Biochemist: A phenylalanine on one of the target's helices, with arginines close by, marks this site on Escherichia coli tRNA (guanine-N(7)-)-methyltransferase. The binder is a 73-residue miniprotein with four helices.

Target sequence: MKNDVISPEFDENGRPLRRIRSFVRRQGRLTKGQEHALENYWPVMGVEFSEDMLDFPALFGREAPVTLEIGFGMGASLVAMAKDRPEQDFLGIEVHSPGVGACLASAHEEGLSNLRVMCHDAVEVLHKMIPDNSLRMVQLFFPDPWHKARHNKRRIVQVPFAELVKSKLQLGGVFHMATDWEPYAEHMLEVMSSIDGYKNLSESNDYVPRPASRPVTKFEQRGHRLGHGVWDLMFERVK

Starting binder: MSDEDRFVLGLLAILDLFREKGNPTLYRRFRFLANSGDPEAEAFLREMAEYVIILDDEEFVEKFEEAYDERFR

Computed backbone of the complex, before any changes:
Amino acid sequence: MKNDVISPEFDENGRPLRRIRSFVRRQGRLTKGQEHALENYWPVMGVEFSEDMLDFPALFGREAPVTLEIGFGMGASLVAMAKDRPEQDFLGIEVHSPGVGACLASAHEEGLSNLRVMCHDAVEVLHKMIPDNSLRMVQLFFPDPWHKARHNKRRIVQVPFAELVKSKLQLGGVFHMATDWEPYAEHMLEVMSSIDGYKNLSESNDYVPRPASRPVTKFEQRGHRLGHGVWDLMFERVK
Amino acid sequence: MSDEDRFVLGLLAILDLFREKGNPTLYRRFRFLANSGDPEAEAFLREMAEYVIILDDEEFVEKFEEAYDERFR
Repeated sequence: MKNDVISPEFDENGRPLRRIRSFVRRQGRLTKGQEHALENYWPVMGVEFSEDMLDFPALFGREAPVTLEIGFGMGASLVAMAKDRPEQDFLGIEVHSPGVGACLASAHEEGLSNLRVMCHDAVEVLHKMIPDNSLRMVQLFFPDPWHKARHNKRRIVQVPFAELVKSKLQLGGVFHMATDWEPYAEHMLEVMSSIDGYKNLSESNDYVPRPASRPVTKFEQRGHRLGHGVWDLMFERVK
Repeated sequence: MSDEDRFVLGLLAILDLFREKGNPTLYRRFRFLANSGDPEAEAFLREMAEYVIILDDEEFVEKFEEAYDERFR
């Protein structure tokens, strides 16, 4: 039951008692730290989009398993994983420059040499730049859920996308997804279960417990007691 | 209900609202603040969790963006 705390600024129906100034609906804005990182750390860790397939050993300077994270946001998970697994290589793709800037700043602070980032559309990168059978893991954490039915087609996890990801995974490679919205988790499960050549790694044929490789988020931890859930899905490429 | 539970329910309401708006910037900013552990982010979110209960959806979004820009430019 909602407490009836009424600010002097609003009535009990939520109507404002005074005008709240509308800010310009801003496109993503860089902090000075993010701008600095894009100017100074992108030349070291950034990868420009091209229509040429990547050569991961050349890119990273060694042969190692490669994990791709799509939509890494501010990069907390990606940086943590790269730090915890210095023997593996990590590529992140994000469309929002502020997120890329934050990730670069964090990776630089941690002294990482096994992380590269792209600021580009992930589907184009997958098509044009990721070699077939090249990835140990693909991670898609907390993708935009597109909650309303009229927006469901905007959900990134659809059969064509999941097939594309499969083609880029090595045999035995894993597609790991996480969402905090149960209807999207059910959608992910339905899509992935429909595709030949993916094996669900869940013993109950649905979801897995959070793997140690995905750091628990503060929000996830805080909400758990109140029934806020996160669903992890792991599917292995077997063909 | 404890004060902490009320706060967390406010956070969940903000999450639901920002998912509905479909604006990746709002959703990502919220998730960043909620996971940062920074005391200024924590104080900001506690204030916003009270506003999400009181304001209608559009008024809350405007309040959130204004307060975010003021504190975290």

Structural biologist: Every structure here is predicted, and every verdict on binding is computed from those structures rather than measured. That phenylalanine is target Phe219, which faces binder helices 1 and 2. Each variant is built on and compared with the reference, the best design so far.

Biochemist: Binder Phe7, on helix 1, rests against target Arg222. Gain, loss or no change from p.Phe7Tyr?

Structural biologist: A predicted loss, so Phe7 stays. The variant has no reliable placement on the target. The added hydroxyl may be costly to bury, but there are no contacts to confirm that.

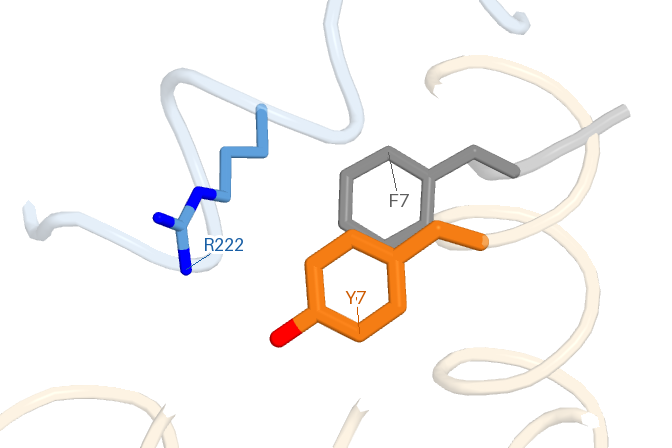
The p.Phe7Tyr swap, with the old side chain gray, the new one orange and target Arg222 blue. Each close-up shows one of several predicted models, with close polar atoms joined by dashes; the description keeps to bonds found in a majority of the models.

Biochemist: Binder Leu9, also on helix 1, touches target Leu226. Keep or toss p.Leu9Phe?

Structural biologist: Either, as predicted binding is about the same; the reference keeps leucine. Phenylalanine still meets Leu226, and the binder shifts, bringing its Tyr27 against target Asp144 and its Phe32 against target His96. Both hydrophobic side chains seem to serve.

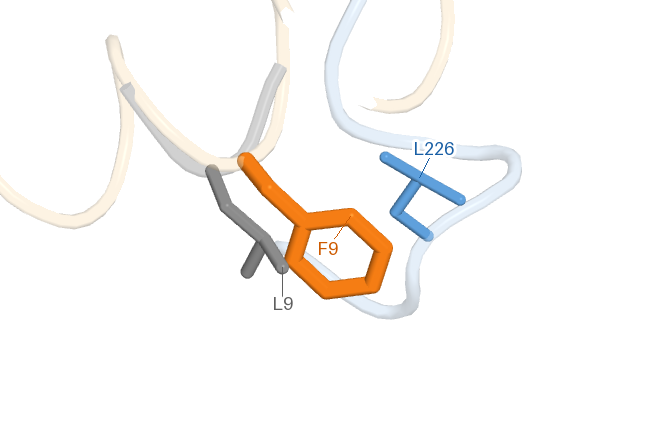
The p.Leu9Phe swap beside target Leu226.

Biochemist: Binder Asp57, on helix 4, has no consistent target contact. Does p.Asp57Pro make a weaker or a stronger binder?

Structural biologist: Stronger, by prediction, and it becomes the reference. Proline makes no consistent contact either, so the interface doesn't explain the gain. Proline often suits the beginning of a helix and may steady the fold here.

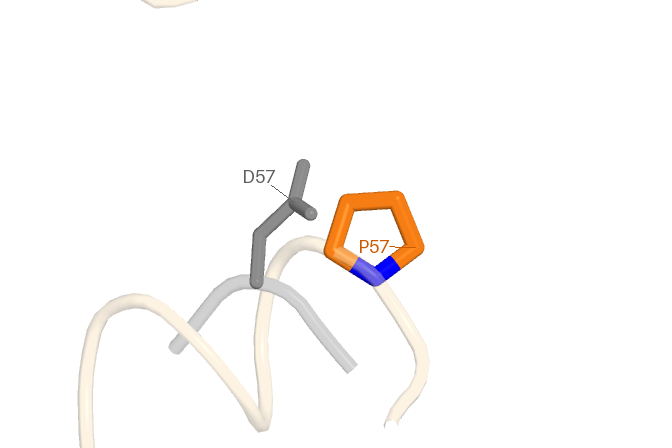
The p.Asp57Pro swap, with no target residue near enough to draw.

Biochemist: Binder Pro24, on helix 2, lies against target Asp144 and Trp146. Describe the change in predicted affinity from p.Pro24Ile.

Structural biologist: Predicted affinity rises, and the swap joins the reference. Isoleucine touches the same residues, while binder Tyr27 loses a hydrogen bond to target Asp180. The larger, branched side chain perhaps fits better against the tryptophan.

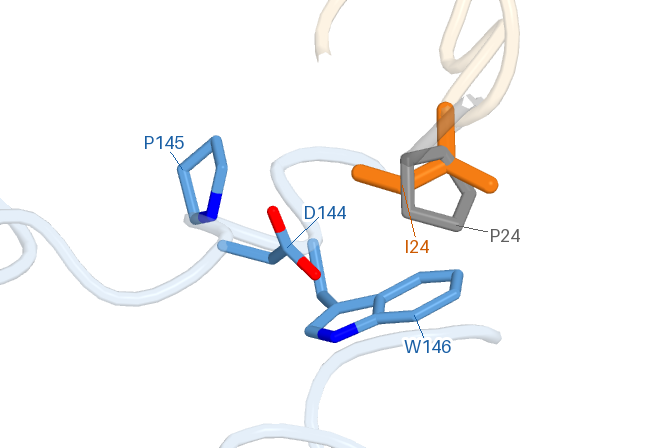
The p.Pro24Ile swap with target Asp144, Pro145 and Trp146.

Biochemist: Binder Lys21, on helix 1, grazes target Lys148. What happens to binding with p.Lys21Leu?

Structural biologist: Very little in the prediction, so lysine stays. Leucine also just grazes Lys148, and binder Asp5 loses contact with target Leu226. Removing a like charge probably matters little at so marginal a contact.

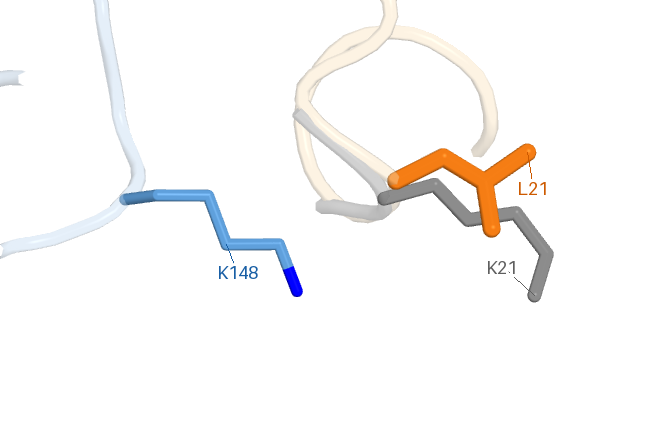
The p.Lys21Leu swap beside target Lys148.

Biochemist: Binder Phe30, on helix 2, sits against target Phe219. Gain, loss or no change from p.Phe30Asp?

Structural biologist: A large predicted loss, so Phe30 stays. No dependable bound arrangement emerges. The swap likely removes aromatic packing and puts a charge where shedding water is expensive.

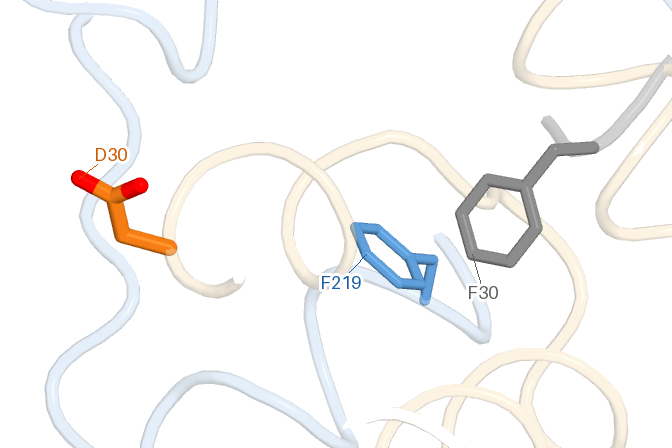
The p.Phe30Asp variant laid onto the reference pose, with target Phe219.

Biochemist: Binder Glu42, on helix 3, forms a salt bridge with target Arg222. Keep or toss p.Glu42Ala?

Structural biologist: Toss; predicted binding is far worse, and the binder's placement becomes uncertain. Alanine cannot pair with the arginine, and it may leave repulsion between Arg222 and nearby binder Arg46 uncompensated.

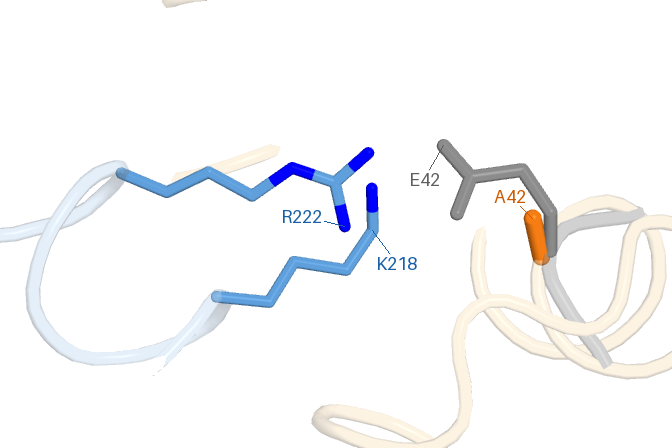
The p.Glu42Ala variant laid onto the reference pose, with target Lys218 and Arg222.

Biochemist: On binder helix 1, Val8 touches target Arg222 and Leu226, and Leu12 touches target Phe219 and His228. Binder Phe72, on helix 4, brushes target Arg29. Does p.Val8Glu + p.Leu12Asn + p.Phe72Tyr make a weaker or a stronger binder?

Structural biologist: A far weaker one, by prediction, so the reference stands. There is no trustworthy pose. Polar groups at 8 and 12 plausibly spoil a hydrophobic patch, but no single swap can be blamed.

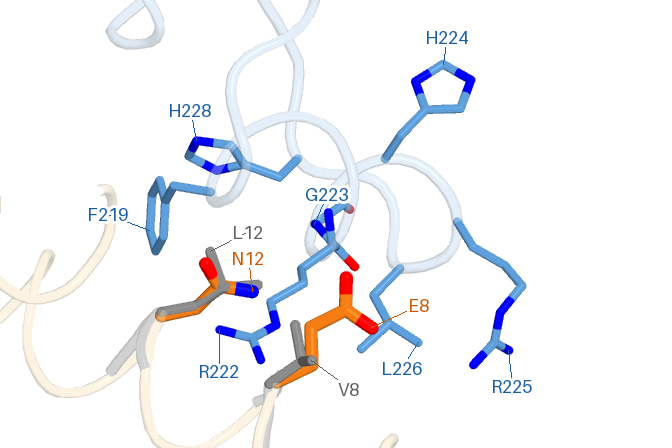
The p.Val8Glu + p.Leu12Asn swaps laid onto the reference pose, with target residues including Phe219, Arg222, Leu226 and His228.

Biochemist: Binder Leu15, on helix 1, contacts target Phe219. Binder Arg29 and Ile53, on helices 2 and 3, have no regular target partners. Describe the change in predicted affinity from p.Leu15Ala + p.Arg29Glu + p.Ile53Glu.

Structural biologist: Predicted affinity rises, and all three enter the reference. Ala15 only skims Phe219, Glu29 brushes target His96, and Glu53 still has no partner. Binder Arg28 and Phe32 lose packing against target Asp144 and Pro98, respectively. These contacts don't explain the gain. Extra negative charge may suit an arginine-rich site, but the swaps share the credit.

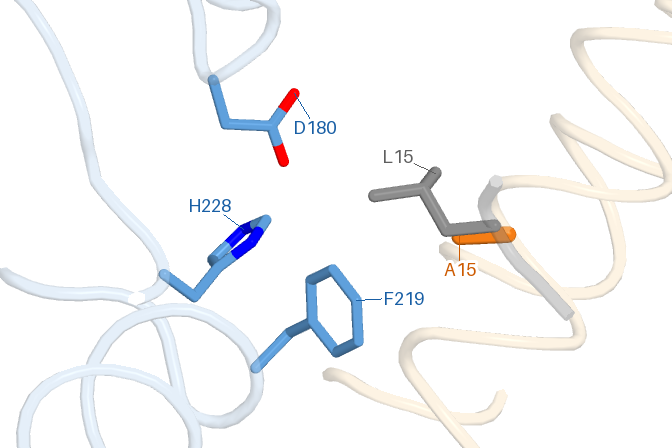
The p.Leu15Ala swap with target Asp180, Phe219 and His228.

Biochemist: Binder Leu26, on helix 2, makes no lasting target contact. What happens to binding with p.Leu26Phe?

Structural biologist: It is predicted to be roughly unchanged, so leucine stays. Phenylalanine just reaches target Arg26. Binder Arg28 and Phe32 regain their lost packing, and binder Phe72 forms a backbone-to-backbone hydrogen bond with target Arg29. Added contacts need not improve a design.

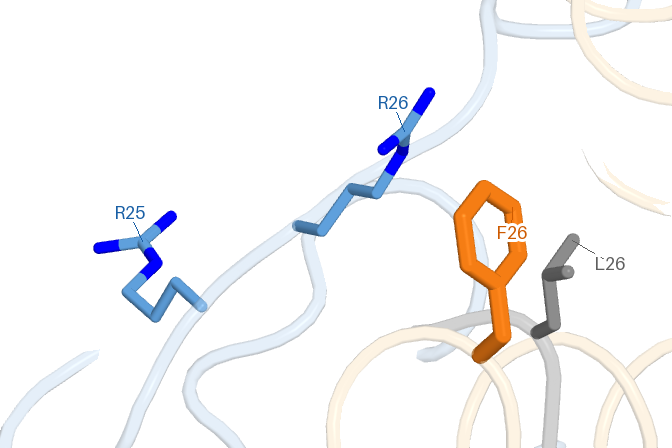
The p.Leu26Phe swap near target Arg25 and Arg26.

Biochemist: Binder Tyr68, on helix 4, also lacks a consistent target contact. Gain, loss or no change from p.Tyr68Asp?

Structural biologist: A large predicted loss, so tyrosine stays. The binder shifts and Asp68 grazes target Val24, while binder Glu29, Leu33 and Met48 meet target Gln27, Phe23 and Ile20, respectively. Tyrosine may support the binder's own helix packing, and through it the binding face.

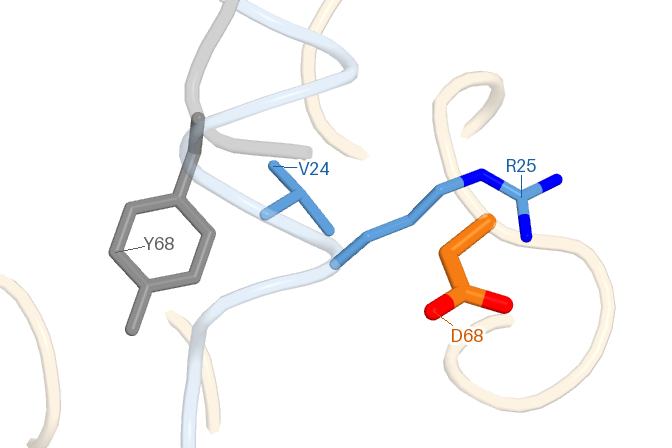
The p.Tyr68Asp swap near target Val24 and Arg25, with the old binder laid onto the new pose.

Biochemist: Binder Glu4, on helix 1, forms a salt bridge with target Arg222. Binder Leu26 has no regular partner, and binder Phe30 meets target Phe219. Keep or toss p.Glu4His + p.Leu26Gln + p.Phe30Ile?

Structural biologist: Toss; computed binding worsens greatly, with no reliable docking. Losing both a salt bridge and an aromatic contact could account for it, though this doesn't show whether isoleucine alone would be tolerated at 30.

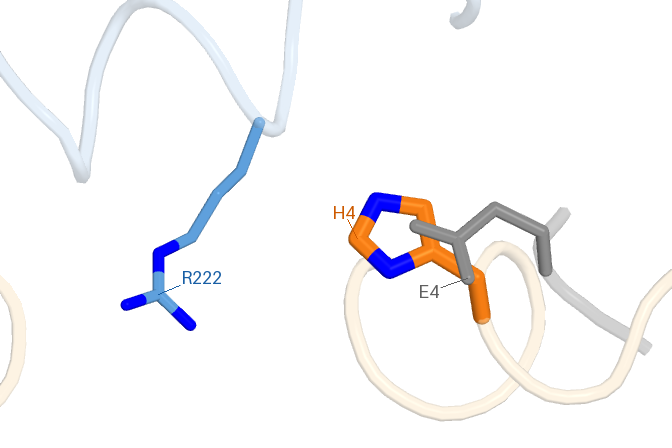
The p.Glu4His swap beside target Arg222.

Biochemist: Binder Glu20, on helix 1, skims target His147 and Lys148. Binder Arg31, on helix 2, lies against target Phe142 and Phe219 and forms a salt bridge with target Asp180, while binder Glu42 pairs with target Arg222. Does p.Glu20Tyr + p.Arg31Tyr + p.Glu42Trp make a weaker or a stronger binder?

Structural biologist: Far weaker in the prediction, so none is kept. The bound position is unresolved. Bulky rings replace two salt-bridging residues, and losing Glu42 may be enough, judging by the alanine variant, but the effects can't be separated.

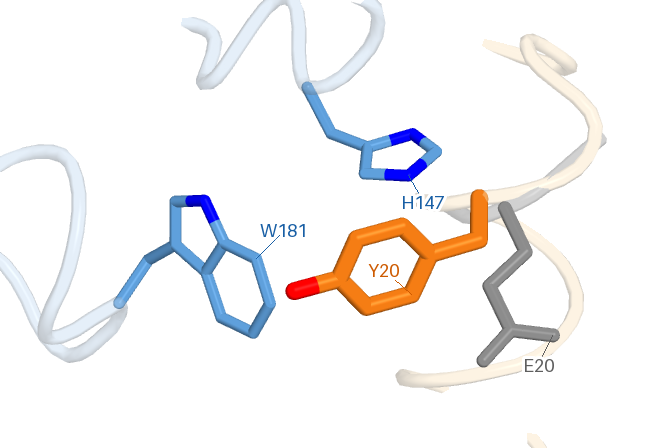
The p.Glu20Tyr swap laid onto the reference pose, with target His147 and Trp181.

Biochemist: Binder Arg19, on helix 1, rests against target Pro145, His147 and Trp181. Describe the change in predicted affinity from p.Arg19Glu.

Structural biologist: Predicted affinity falls steeply, and arginine stays. Glutamate keeps the same neighbours, though binder Arg31 loses contact with target Phe142. Charge is the likely cause: target Asp144 and Asp180 make this region acidic, and a tryptophan ring generally favors a cation over an anion.

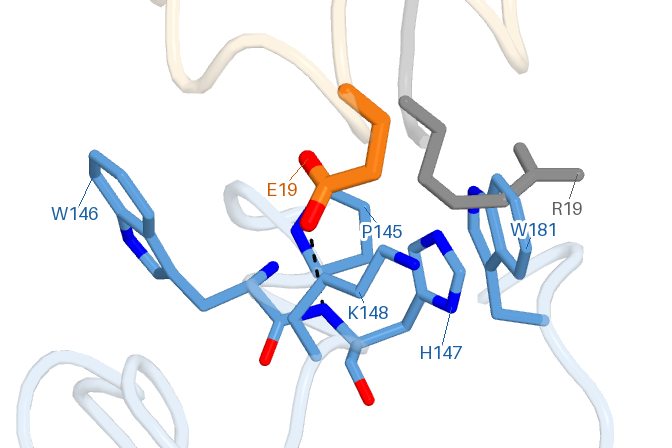
The p.Arg19Glu swap with target Pro145, Trp146, His147, Lys148 and Trp181.

Biochemist: Binder Tyr68 still has no regular target partner in the reference. What happens to binding with p.Tyr68Glu?

Structural biologist: Modelled binding gets much weaker, so the reference stands. The binder shifts again: Glu68 brushes target Gln27, binder Glu29 meets target Phe23 and Gln27, and binder Leu33 also meets Phe23. Both acids fare alike, consistent with a structural role for the tyrosine.

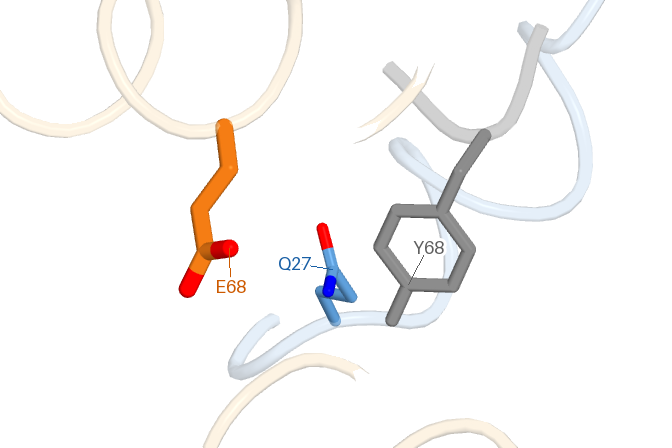
The p.Tyr68Glu swap near target Gln27, with the old binder laid onto the new pose.

Biochemist: On binder helix 1, Asp5 forms a salt bridge with target Arg225 and touches target Leu226, while Leu11 grazes target Phe219 and Arg222. Binder Thr25, on helix 2, has no lasting contact. Gain, loss or no change from p.Asp5Tyr + p.Leu11Ala + p.Thr25Ser?

Structural biologist: A large predicted loss, and none is carried forward. No dependable pose remains. The missing charge pair or the smaller side chain at 11 could be responsible, but neither is isolated.

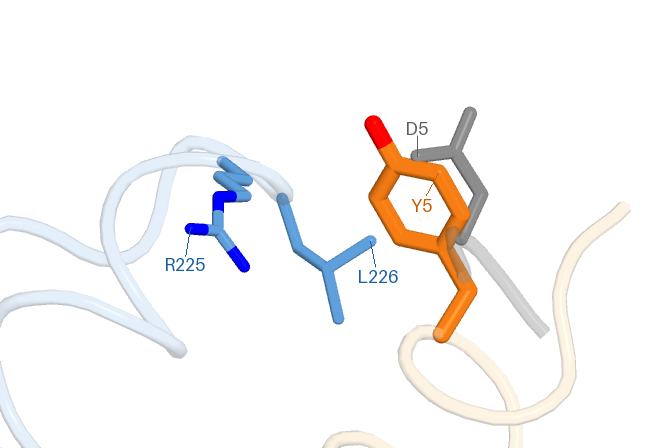
The p.Asp5Tyr swap beside target Arg225 and Leu226.

Biochemist: Which design comes out best overall?

Structural biologist: The one carrying p.Leu15Ala + p.Pro24Ile + p.Arg29Glu + p.Ile53Glu + p.Asp57Pro. Its predicted binding is far better than the starting binder's, and its interface is modelled with confidence.

Final binder: MSDEDRFVLGLLAIADLFREKGNITLYREFRFLANSGDPEAEAFLREMAEYVEILDPEEFVEKFEEAYDERFR

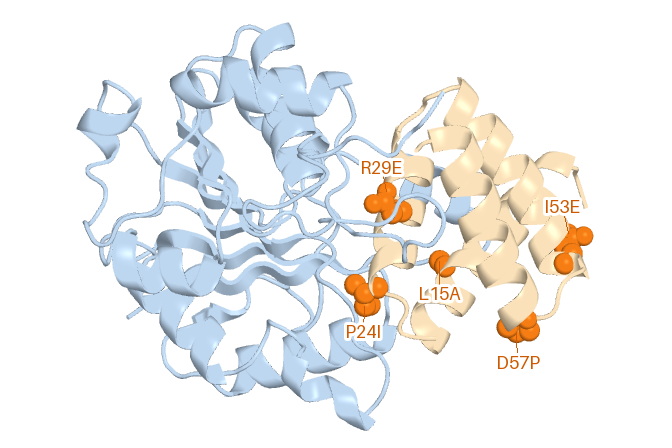
The whole final complex, with the target pale blue, the binder pale orange and side chains that differ from the start as orange spheres.

Biochemist: What does this target want from a binder?

Structural biologist: The predictions favor hydrophobic cover over target Phe219 and Leu226, supplied by binder Val8, Leu12, Phe30, Ala34 and either leucine or phenylalanine at 9. Alongside, binder Asn35 hydrogen-bonds to the target backbone at Lys218 and Phe219, and binder Phe7 lies against target Arg222.

They also favor matching charges locally: acids at binder 4, 5, 42 and 69 face target arginines, while arginines at binder 19, 28 and 31 face the acidic, aromatic loops. Single swaps support Glu42 and Arg19 most directly. Isoleucine is preferred to proline at binder 24, next to target Trp146, and proline to aspartate at binder 57, away from the interface.

The predictions argue against tyrosine at binder 7, acids at 19, 30 or 68, removing the acid at 42 and, less certainly, polar residues at 8 and 12.